# Fitting a nanobody to a LuxR-type helix-turn-helix domain

A surface that mixes an exposed aromatic ring with basic and polar side chains poses a chemical problem. A binder must shield the nonpolar part from water, while every polar group it buries needs a partner to replace the water it loses. The site studied here, on an HTH luxR-type domain-containing protein from Alcaligenaceae, was such a surface.

Target sequence: MTGTAHDTATTQGPHLTPREVECLRWAAIGKTSAEIGAILGLTERTANFHIKNACTKLDVCNRQAAITHALRAGYLDTLDRVAA

The starting nanobody (VHH): EVQLVESGGGLVQAGDSLRLSCTASGRISSSDGIAWFRQAPGKEREFVSVIAGSSRTSDYADSVRGRFSISADSAKNTVYLQMNSLKPEDTAVYYCAVGDLSSDGDPYDAEGYSHWGQGTQVTVSS

Folding the sequences together gives this model.
Amino acid sequence: MTGTAHDTATTQGPHLTPREVECLRWAAIGKTSAEIGAILGLTERTANFHIKNACTKLDVCNRQAAITHALRAGYLDTLDRVAA
Amino acid sequence: EVQLVESGGGLVQAGDSLRLSCTASGRISSSDGIAWFRQAPGKEREFVSVIAGSSRTSDYADSVRGRFSISADSAKNTVYLQMNSLKPEDTAVYYCAVGDLSSDGDPYDAEGYSHWGQGTQVTVSS
Repeated sequence: MTGTAHDTATTQGPHLTPREVECLRWAAIGKTSAEIGAILGLTERTANFHIKNACTKLDVCNRQAAITHALRAGYLDTLDRVAA
Repeated sequence: EVQLVESGGGLVQAGDSLRLSCTASGRISSSDGIAWFRQAPGKEREFVSVIAGSSRTSDYADSVRGRFSISADSAKNTVYLQMNSLKPEDTAVYYCAVGDLSSDGDPYDAEGYSHWGQGTQVTVSS
């Protein structure tokens, strides 16, 4: 099914992995990397790595900018709410 | 199937530089991480450096930060580890590894990596 808002074009932004999305989602709620690690079964360092990857992929300079960009581009809302 | 071949190891003096190469045969996914680990005699394999396949985000073990630099050339399917200011404690077999970092893989843990090279010996004499 193709429409005016072409669904295949929704992948124009860079791909974020499931871990990158999950880390950003918890960061958007206000969790620290240590707390994110505890929630997801990761170390703090590994949580930081995923967030840093996301920042680089989104071409932004810090996690707050990554959260804002990911939220506006639908990475955080589309994955959880749509799948559920 | 991905196969990894390391090269560039050798015997050098303390303070010298050396560049290791890891060439992959086969596809490396954008969700993969490529890492260097090392194992000194009688010790466990330890993390040295990682680079993310798509973002090129990198990180280093504290013991090598500022001295080692990881980079990638996707056209050649090759990852490099530039090792500067080498010390005798850097003596080890260096392994290249690739693993999927998109879910359960831990980029800092050897168990997060599914494919490994044969290793290349680096020996730093004082």

Residues are numbered sequentially along each chain, not by an antibody scheme. All structures and binding outcomes here are computational predictions, and none came from an experiment.

The site was mostly helical. In the starting model, the binder's V50, T57, L101, P107 and Y108 surrounded the target's F49. The binder's D59 and D104 formed salt bridges with the target's R45 and R19, respectively. Each variant was compared with the parent, the best design up to that point.

## 1. T57V

T57V scored above the starting design. In the binder's CDR2, threonine had rested against the target's F49, K52 and N53 and hydrogen-bonded to N53 and T56. Valine, which has a methyl in place of the hydroxyl, gave up those bonds but touched all four residues. Nonpolar contact beside the aromatic ring was probably worth more than hydrogen bonds that water could also supply. This variant became the parent.

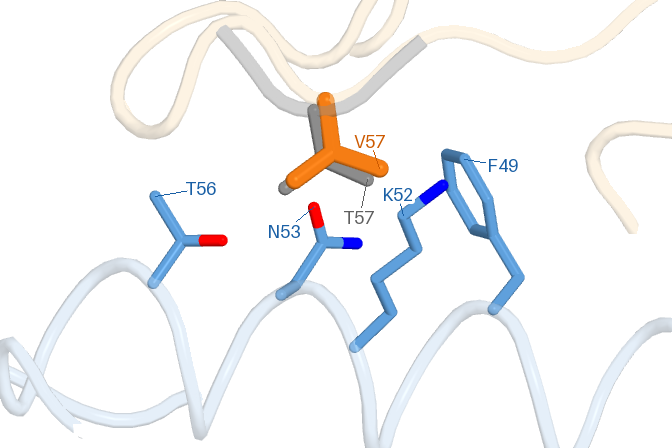
T57V beside the target's F49, K52, N53 and T56, with the old side chain gray, the new one orange and target residues blue. Dashes in these pictures mark polar contacts in a single prediction; some don't hold up in repeat predictions, and the text doesn't count them.

## 2. V57T/L101R/S103K

With V57T/L101R/S103K, predicted binding was greatly reduced, and no reliable complex emerged. In the parent, V57 and L101 had both touched the target's F49, and S103 had a backbone hydrogen bond with its R19. Threonine at 57 had already supported a complex, so suspicion fell on the positive charges added to CDR3, facing a basic site. The parent was kept.

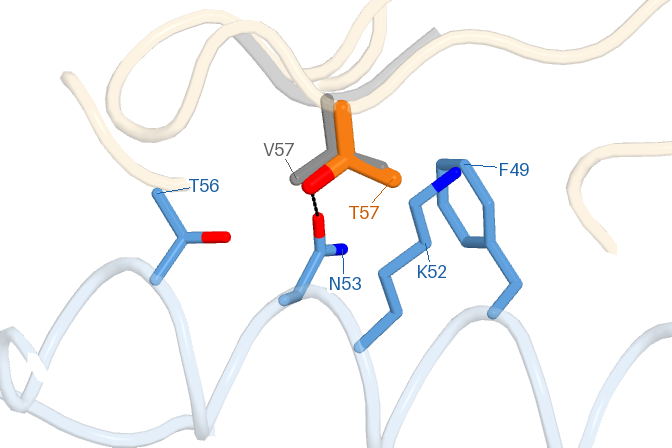
V57T with the target's F49, K52, N53 and T56.

## 3. S103D/D104P

The S103D/D104P variant was predicted to bind worse and was set aside. The binder's S103 and D104 had held the target's R19 through a backbone hydrogen bond and a salt bridge. Their replacements only grazed R19, with proline also brushing the target's L42. Proline restricts the backbone and may have reshaped the loop, although the edits were not separated.

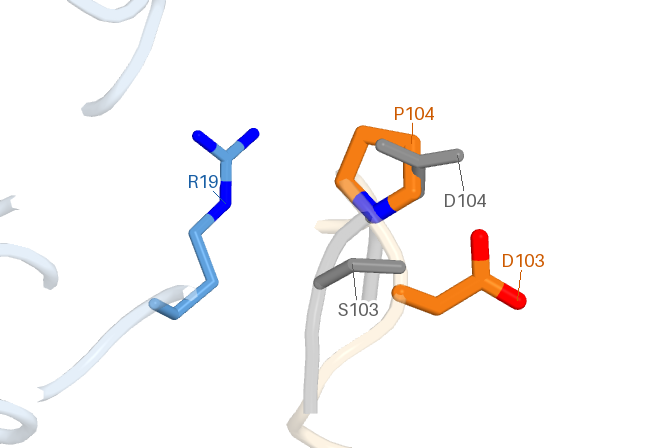
D104P and S103D near the target's R19.

## 4. A52L/S55E

A52L/S55E scored far below the parent, without a dependable binding pose. The binder's A52 had lain just within reach of the target's F49 and N53, while S55 hydrogen-bonded to N53 and nestled against T56 and K57. Both edits enlarged small CDR2 side chains, so crowding was a plausible cause. Neither was retained.

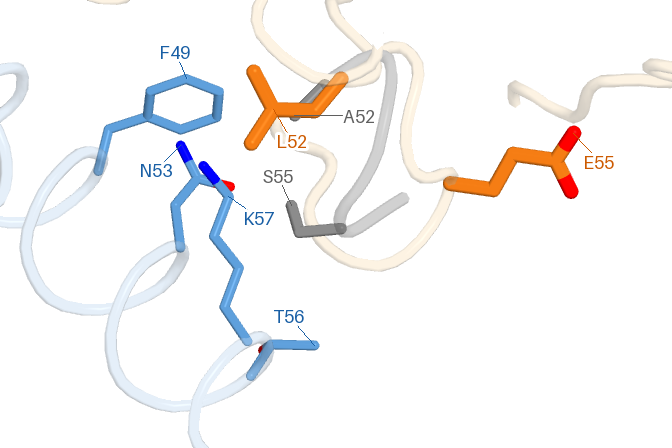
S55E and A52L, laid onto the parent's pose, with the target's F49, N53, T56 and K57.

## 5. S55T/S102E

Predicted binding was improved by S55T/S102E. Threonine preserved serine's hydrogen bond to the target's N53 and its contacts with T56 and K57. In CDR3, S102 had rested on the target's T17, whereas the longer glutamate also reached H15 and hydrogen-bonded to it. That new contact was an attractive explanation, though threonine's extra methyl could also have helped. Both edits were carried forward.

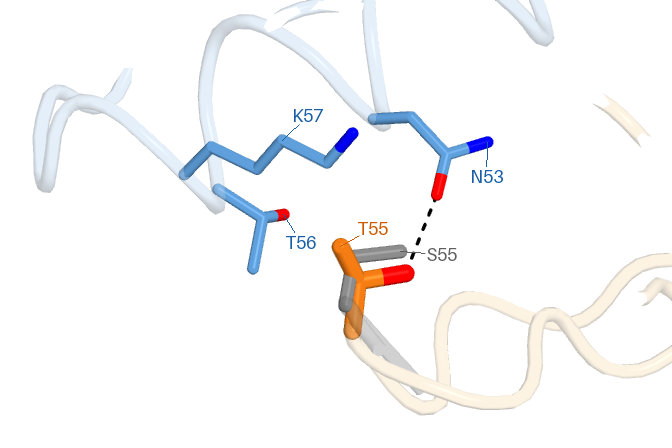
S55T with the target's N53, T56 and K57.

## 6. D106G/Y108G

D106G/Y108G was predicted to bind far worse, and the model found no convincing placement for it. The binder's D106 had hydrogen-bonded to the target's T46, and Y108 had lain across R45, T46 and F49. The glycines removed both side chains and probably loosened CDR3 as well. The parent stood.

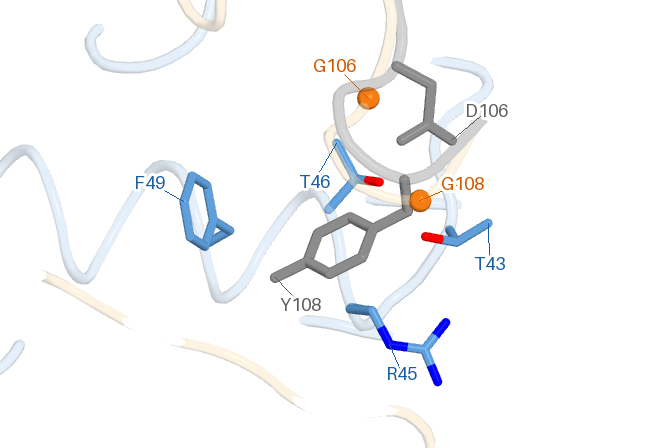
Y108G and D106G with the target's T43, R45, T46 and F49.

## 7. V57F/E102K

For V57F/E102K, predicted binding was sharply reduced, leaving no trustworthy pose. Phenylalanine may have been too large for valine's place against the target's F49, K52 and N53. Lysine reversed the charge of the binder residue that had bonded to the target's H15. Either change could have been responsible, and both were discarded.

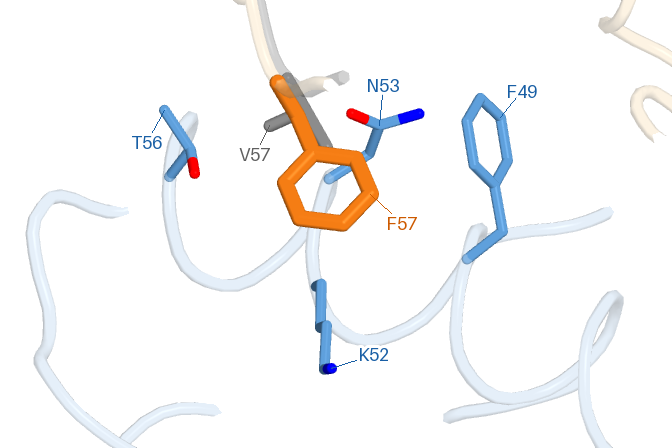
V57F with the target's F49, K52, N53 and T56.

## 8. D104Y/D106T

The D104Y/D106T variant scored below the parent and was dropped. Tyrosine made only glancing contact with the target's R19, where aspartate had formed a salt bridge. Threonine lost the hydrogen bond that D106 had made to the target's T46 and hardly reached it. The cost could have come from either position, through lost polar contacts or added bulk in the loop.

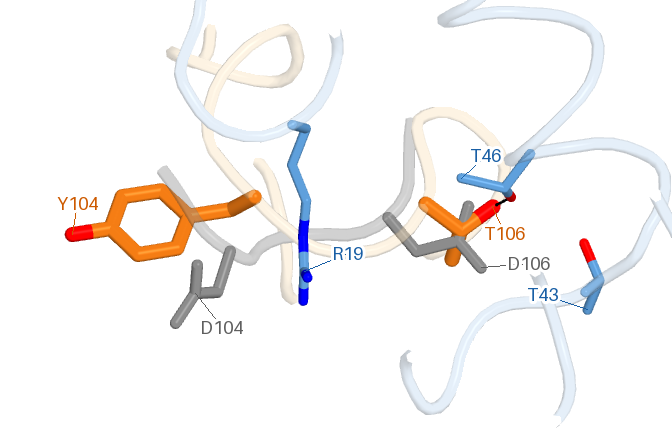
D106T and D104Y with the target's R19, T43 and T46.

## 9. V57A/D59N

V57A/D59N left predicted binding much reduced, with no well-defined complex. Alanine offered less surface than valine to the target's F49, K52 and N53. Asparagine kept roughly the shape of the binder's D59 but lacked the charge for its salt bridge with the target's R45. These two losses in CDR2 could not be weighed separately, and the parent remained.

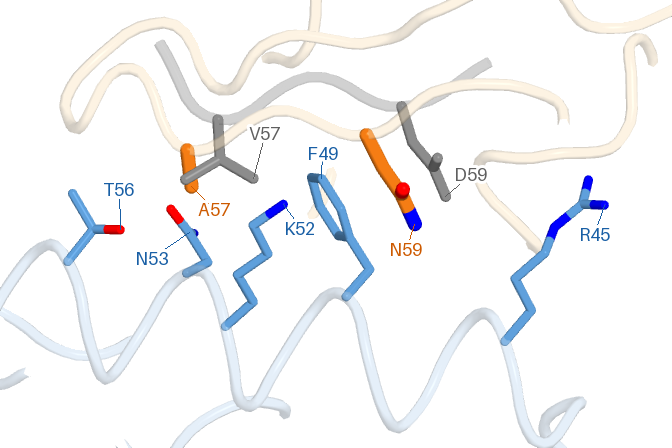
V57A and D59N with the target's R45, F49, K52, N53 and T56.

## 10. Y108H

Y108H was predicted to bind worse. Like tyrosine, histidine lay against the target's R45, T46 and F49, and it even added a hydrogen bond to T46. Its smaller, more polar ring presumably covered this patch less well, so the extra bond brought no net gain. Tyrosine stayed.

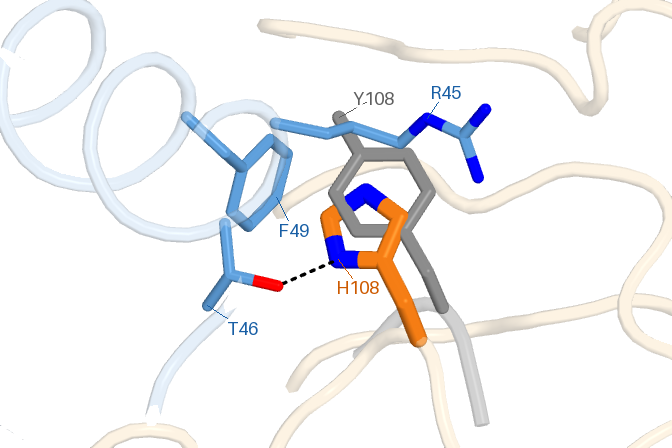
Y108H against the target's R45, T46 and F49.

## 11. D104G/A110R

D104G/A110R scored above the parent and replaced it. Glycine surrendered the salt bridge to the target's R19, keeping only a faint contact, and binder position 110 had no persistent target contact before or after. The contacts did not explain the gain. Glycine may have allowed a loop shape that proline and tyrosine did not, or arginine may have acted indirectly. In this background, the salt bridge was dispensable.

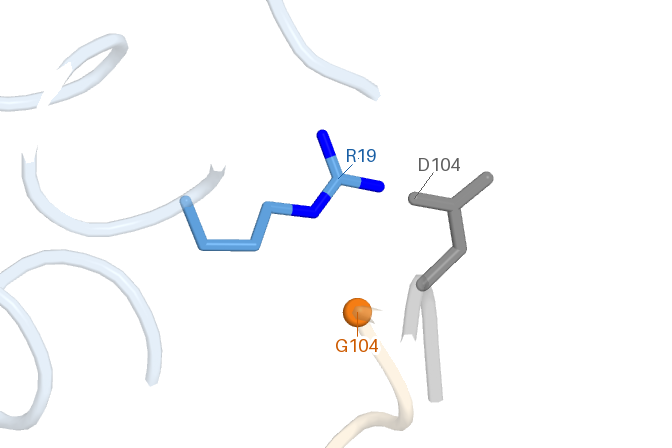
D104G near the target's R19.

## 12. V57N/Y108D

Predicted binding was heavily reduced in V57N/Y108D. Asparagine hydrogen-bonded to the target's N53, T56 and the backbone of K52, but lost valine's contact with F49. Aspartate formed a salt bridge with R45 and a hydrogen bond with T46, but likewise left F49.

Elsewhere in the binder, F47 and D59 came against the target's R45, and D59 also met F49. Meanwhile, the binder's L101 lost F49 and its D106 lost the bond to T46. The new polar bonds apparently could not repay the loss of nonpolar cover over the ring, and the variant was not kept.

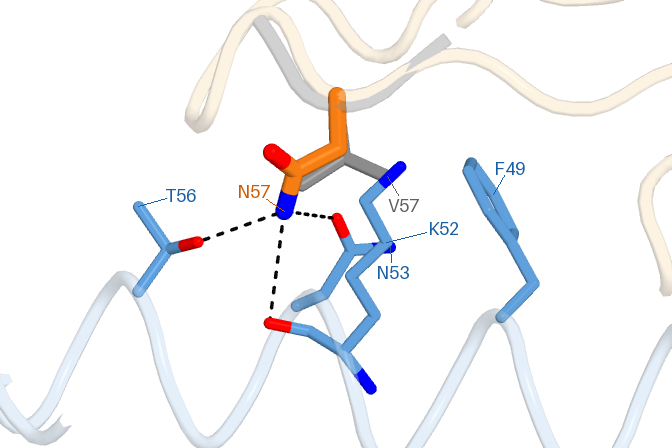
V57N with the target's F49, K52, N53 and T56.

## 13. E102D/Y108F

E102D/Y108F scored far below the parent and was discarded. Aspartate, one methylene shorter than glutamate, still touched the target's T17 and P18 but no longer reached H15. Phenylalanine retained tyrosine's contacts with R45, T46 and F49. The visible loss pointed to position 102, where charge without reach seemed insufficient, although a role for the tyrosine hydroxyl could not be excluded.

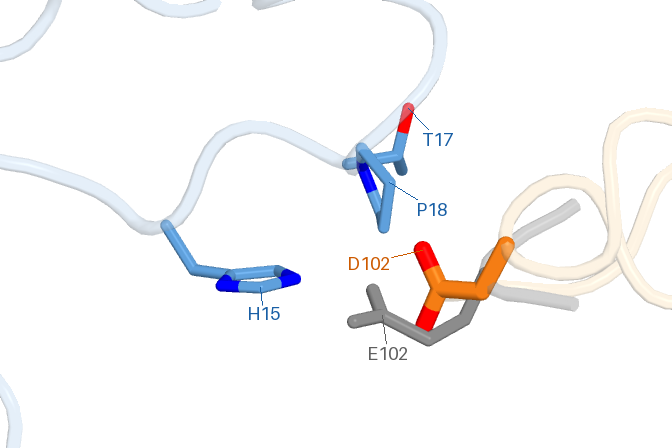
E102D with the target's H15, T17 and P18.

## 14. D32S/G99M/S103D

The D32S/G99M/S103D variant was predicted to bind better and became the parent. None of these binder positions, one in CDR1 and two in CDR3, touched the target consistently before or after. However, the binder's G104 gained a backbone hydrogen bond with the target's R19, suggesting that the loop had settled differently. No edit could be credited alone. S103D had earlier scored below its parent alongside D104P, a reminder that a combined result does not judge each edit.

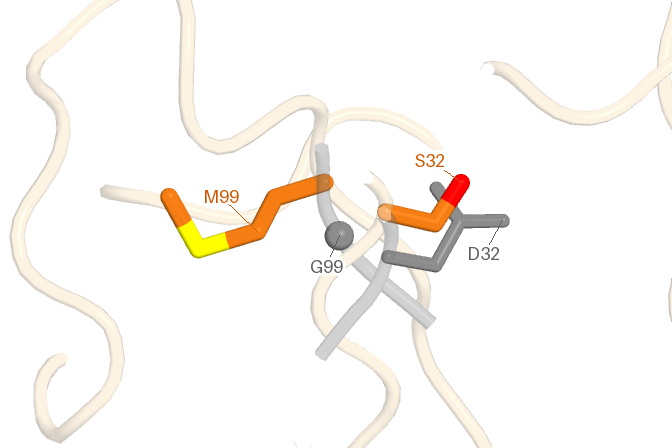
D32S and G99M, with no target residue close enough to be drawn.

## 15. V57L/L101I

With V57L/L101I, predicted binding was reduced. Leucine still met the target's F49, K52 and N53, and isoleucine still met F49. Yet the binder's V50 lost contact with F49, and its G104 lost the backbone bond to R19. The altered size and branching probably shifted the fit, even though both side chains remained nonpolar. The parent was retained.

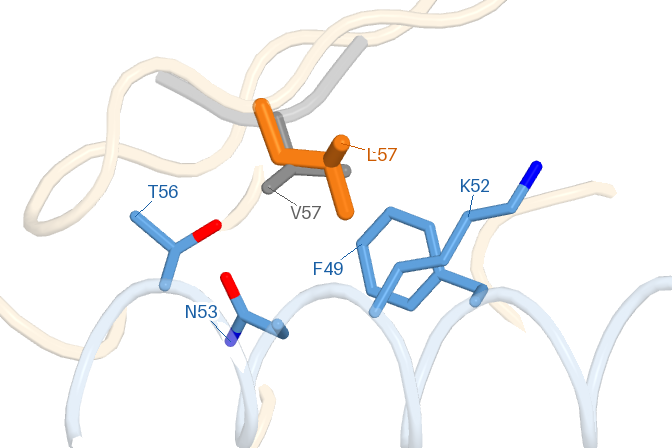
V57L with the target's F49, K52, N53 and T56.

## 16. E102I

E102I was predicted to bind far worse and was not adopted. Isoleucine kept contact with the target's T17 but lost both the hydrogen bond and the packing that glutamate had made with H15. This single edit isolated the importance of position 102. Together with the serine, aspartate and lysine variants, it suggested a need for both length and a hydrogen-bond acceptor.

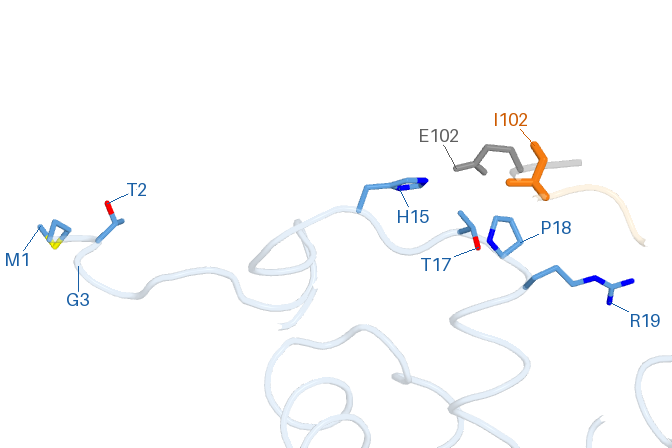
E102I with the target's M1, T2, G3, H15, T17, P18 and R19.

## What the predictions favored

The best design was variant 14, carrying D32S/S55T/T57V/G99M/S102E/S103D/D104G/A110R. It scored far above the start, and its interface was modelled with confidence.

Final sequence: EVQLVESGGGLVQAGDSLRLSCTASGRISSSSGIAWFRQAPGKEREFVSVIAGSTRVSDYADSVRGRFSISADSAKNTVYLQMNSLKPEDTAVYYCAVMDLEDGGDPYDREGYSHWGQGTQVTVSS

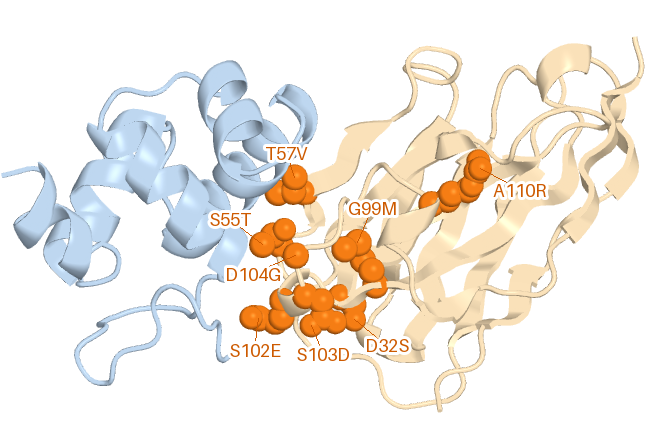
The final complex, with the target pale blue, the binder pale orange and side chains that differ from the start as orange spheres.

The predictions favored a close-fitting, largely nonpolar enclosure for the target's F49, supplied by the binder's V50, V57, L101, P107 and Y108. Position 57 did best with compact valine, and position 108 with tyrosine, whose ring also spanned the target's R45 and T46.

Around that core, they favored polar groups of the right reach. The clearest case was glutamate at binder position 102, bonding to the target's H15. The best design also paired the binder's T55 with N53, D59 with R45 and D106 with T46, although these were never tested singly. It held the target's R19 through a backbone bond with G104, without the original salt bridge.

The changes to avoid, on these predictions, were trading cover of the target's F49 for extra hydrogen bonds and shortening or removing the acid at binder position 102. Large side chains at binder positions 52, 55 and 57, and positive charges at 101 to 103, also looked unfavorable, though that evidence came only from combined edits.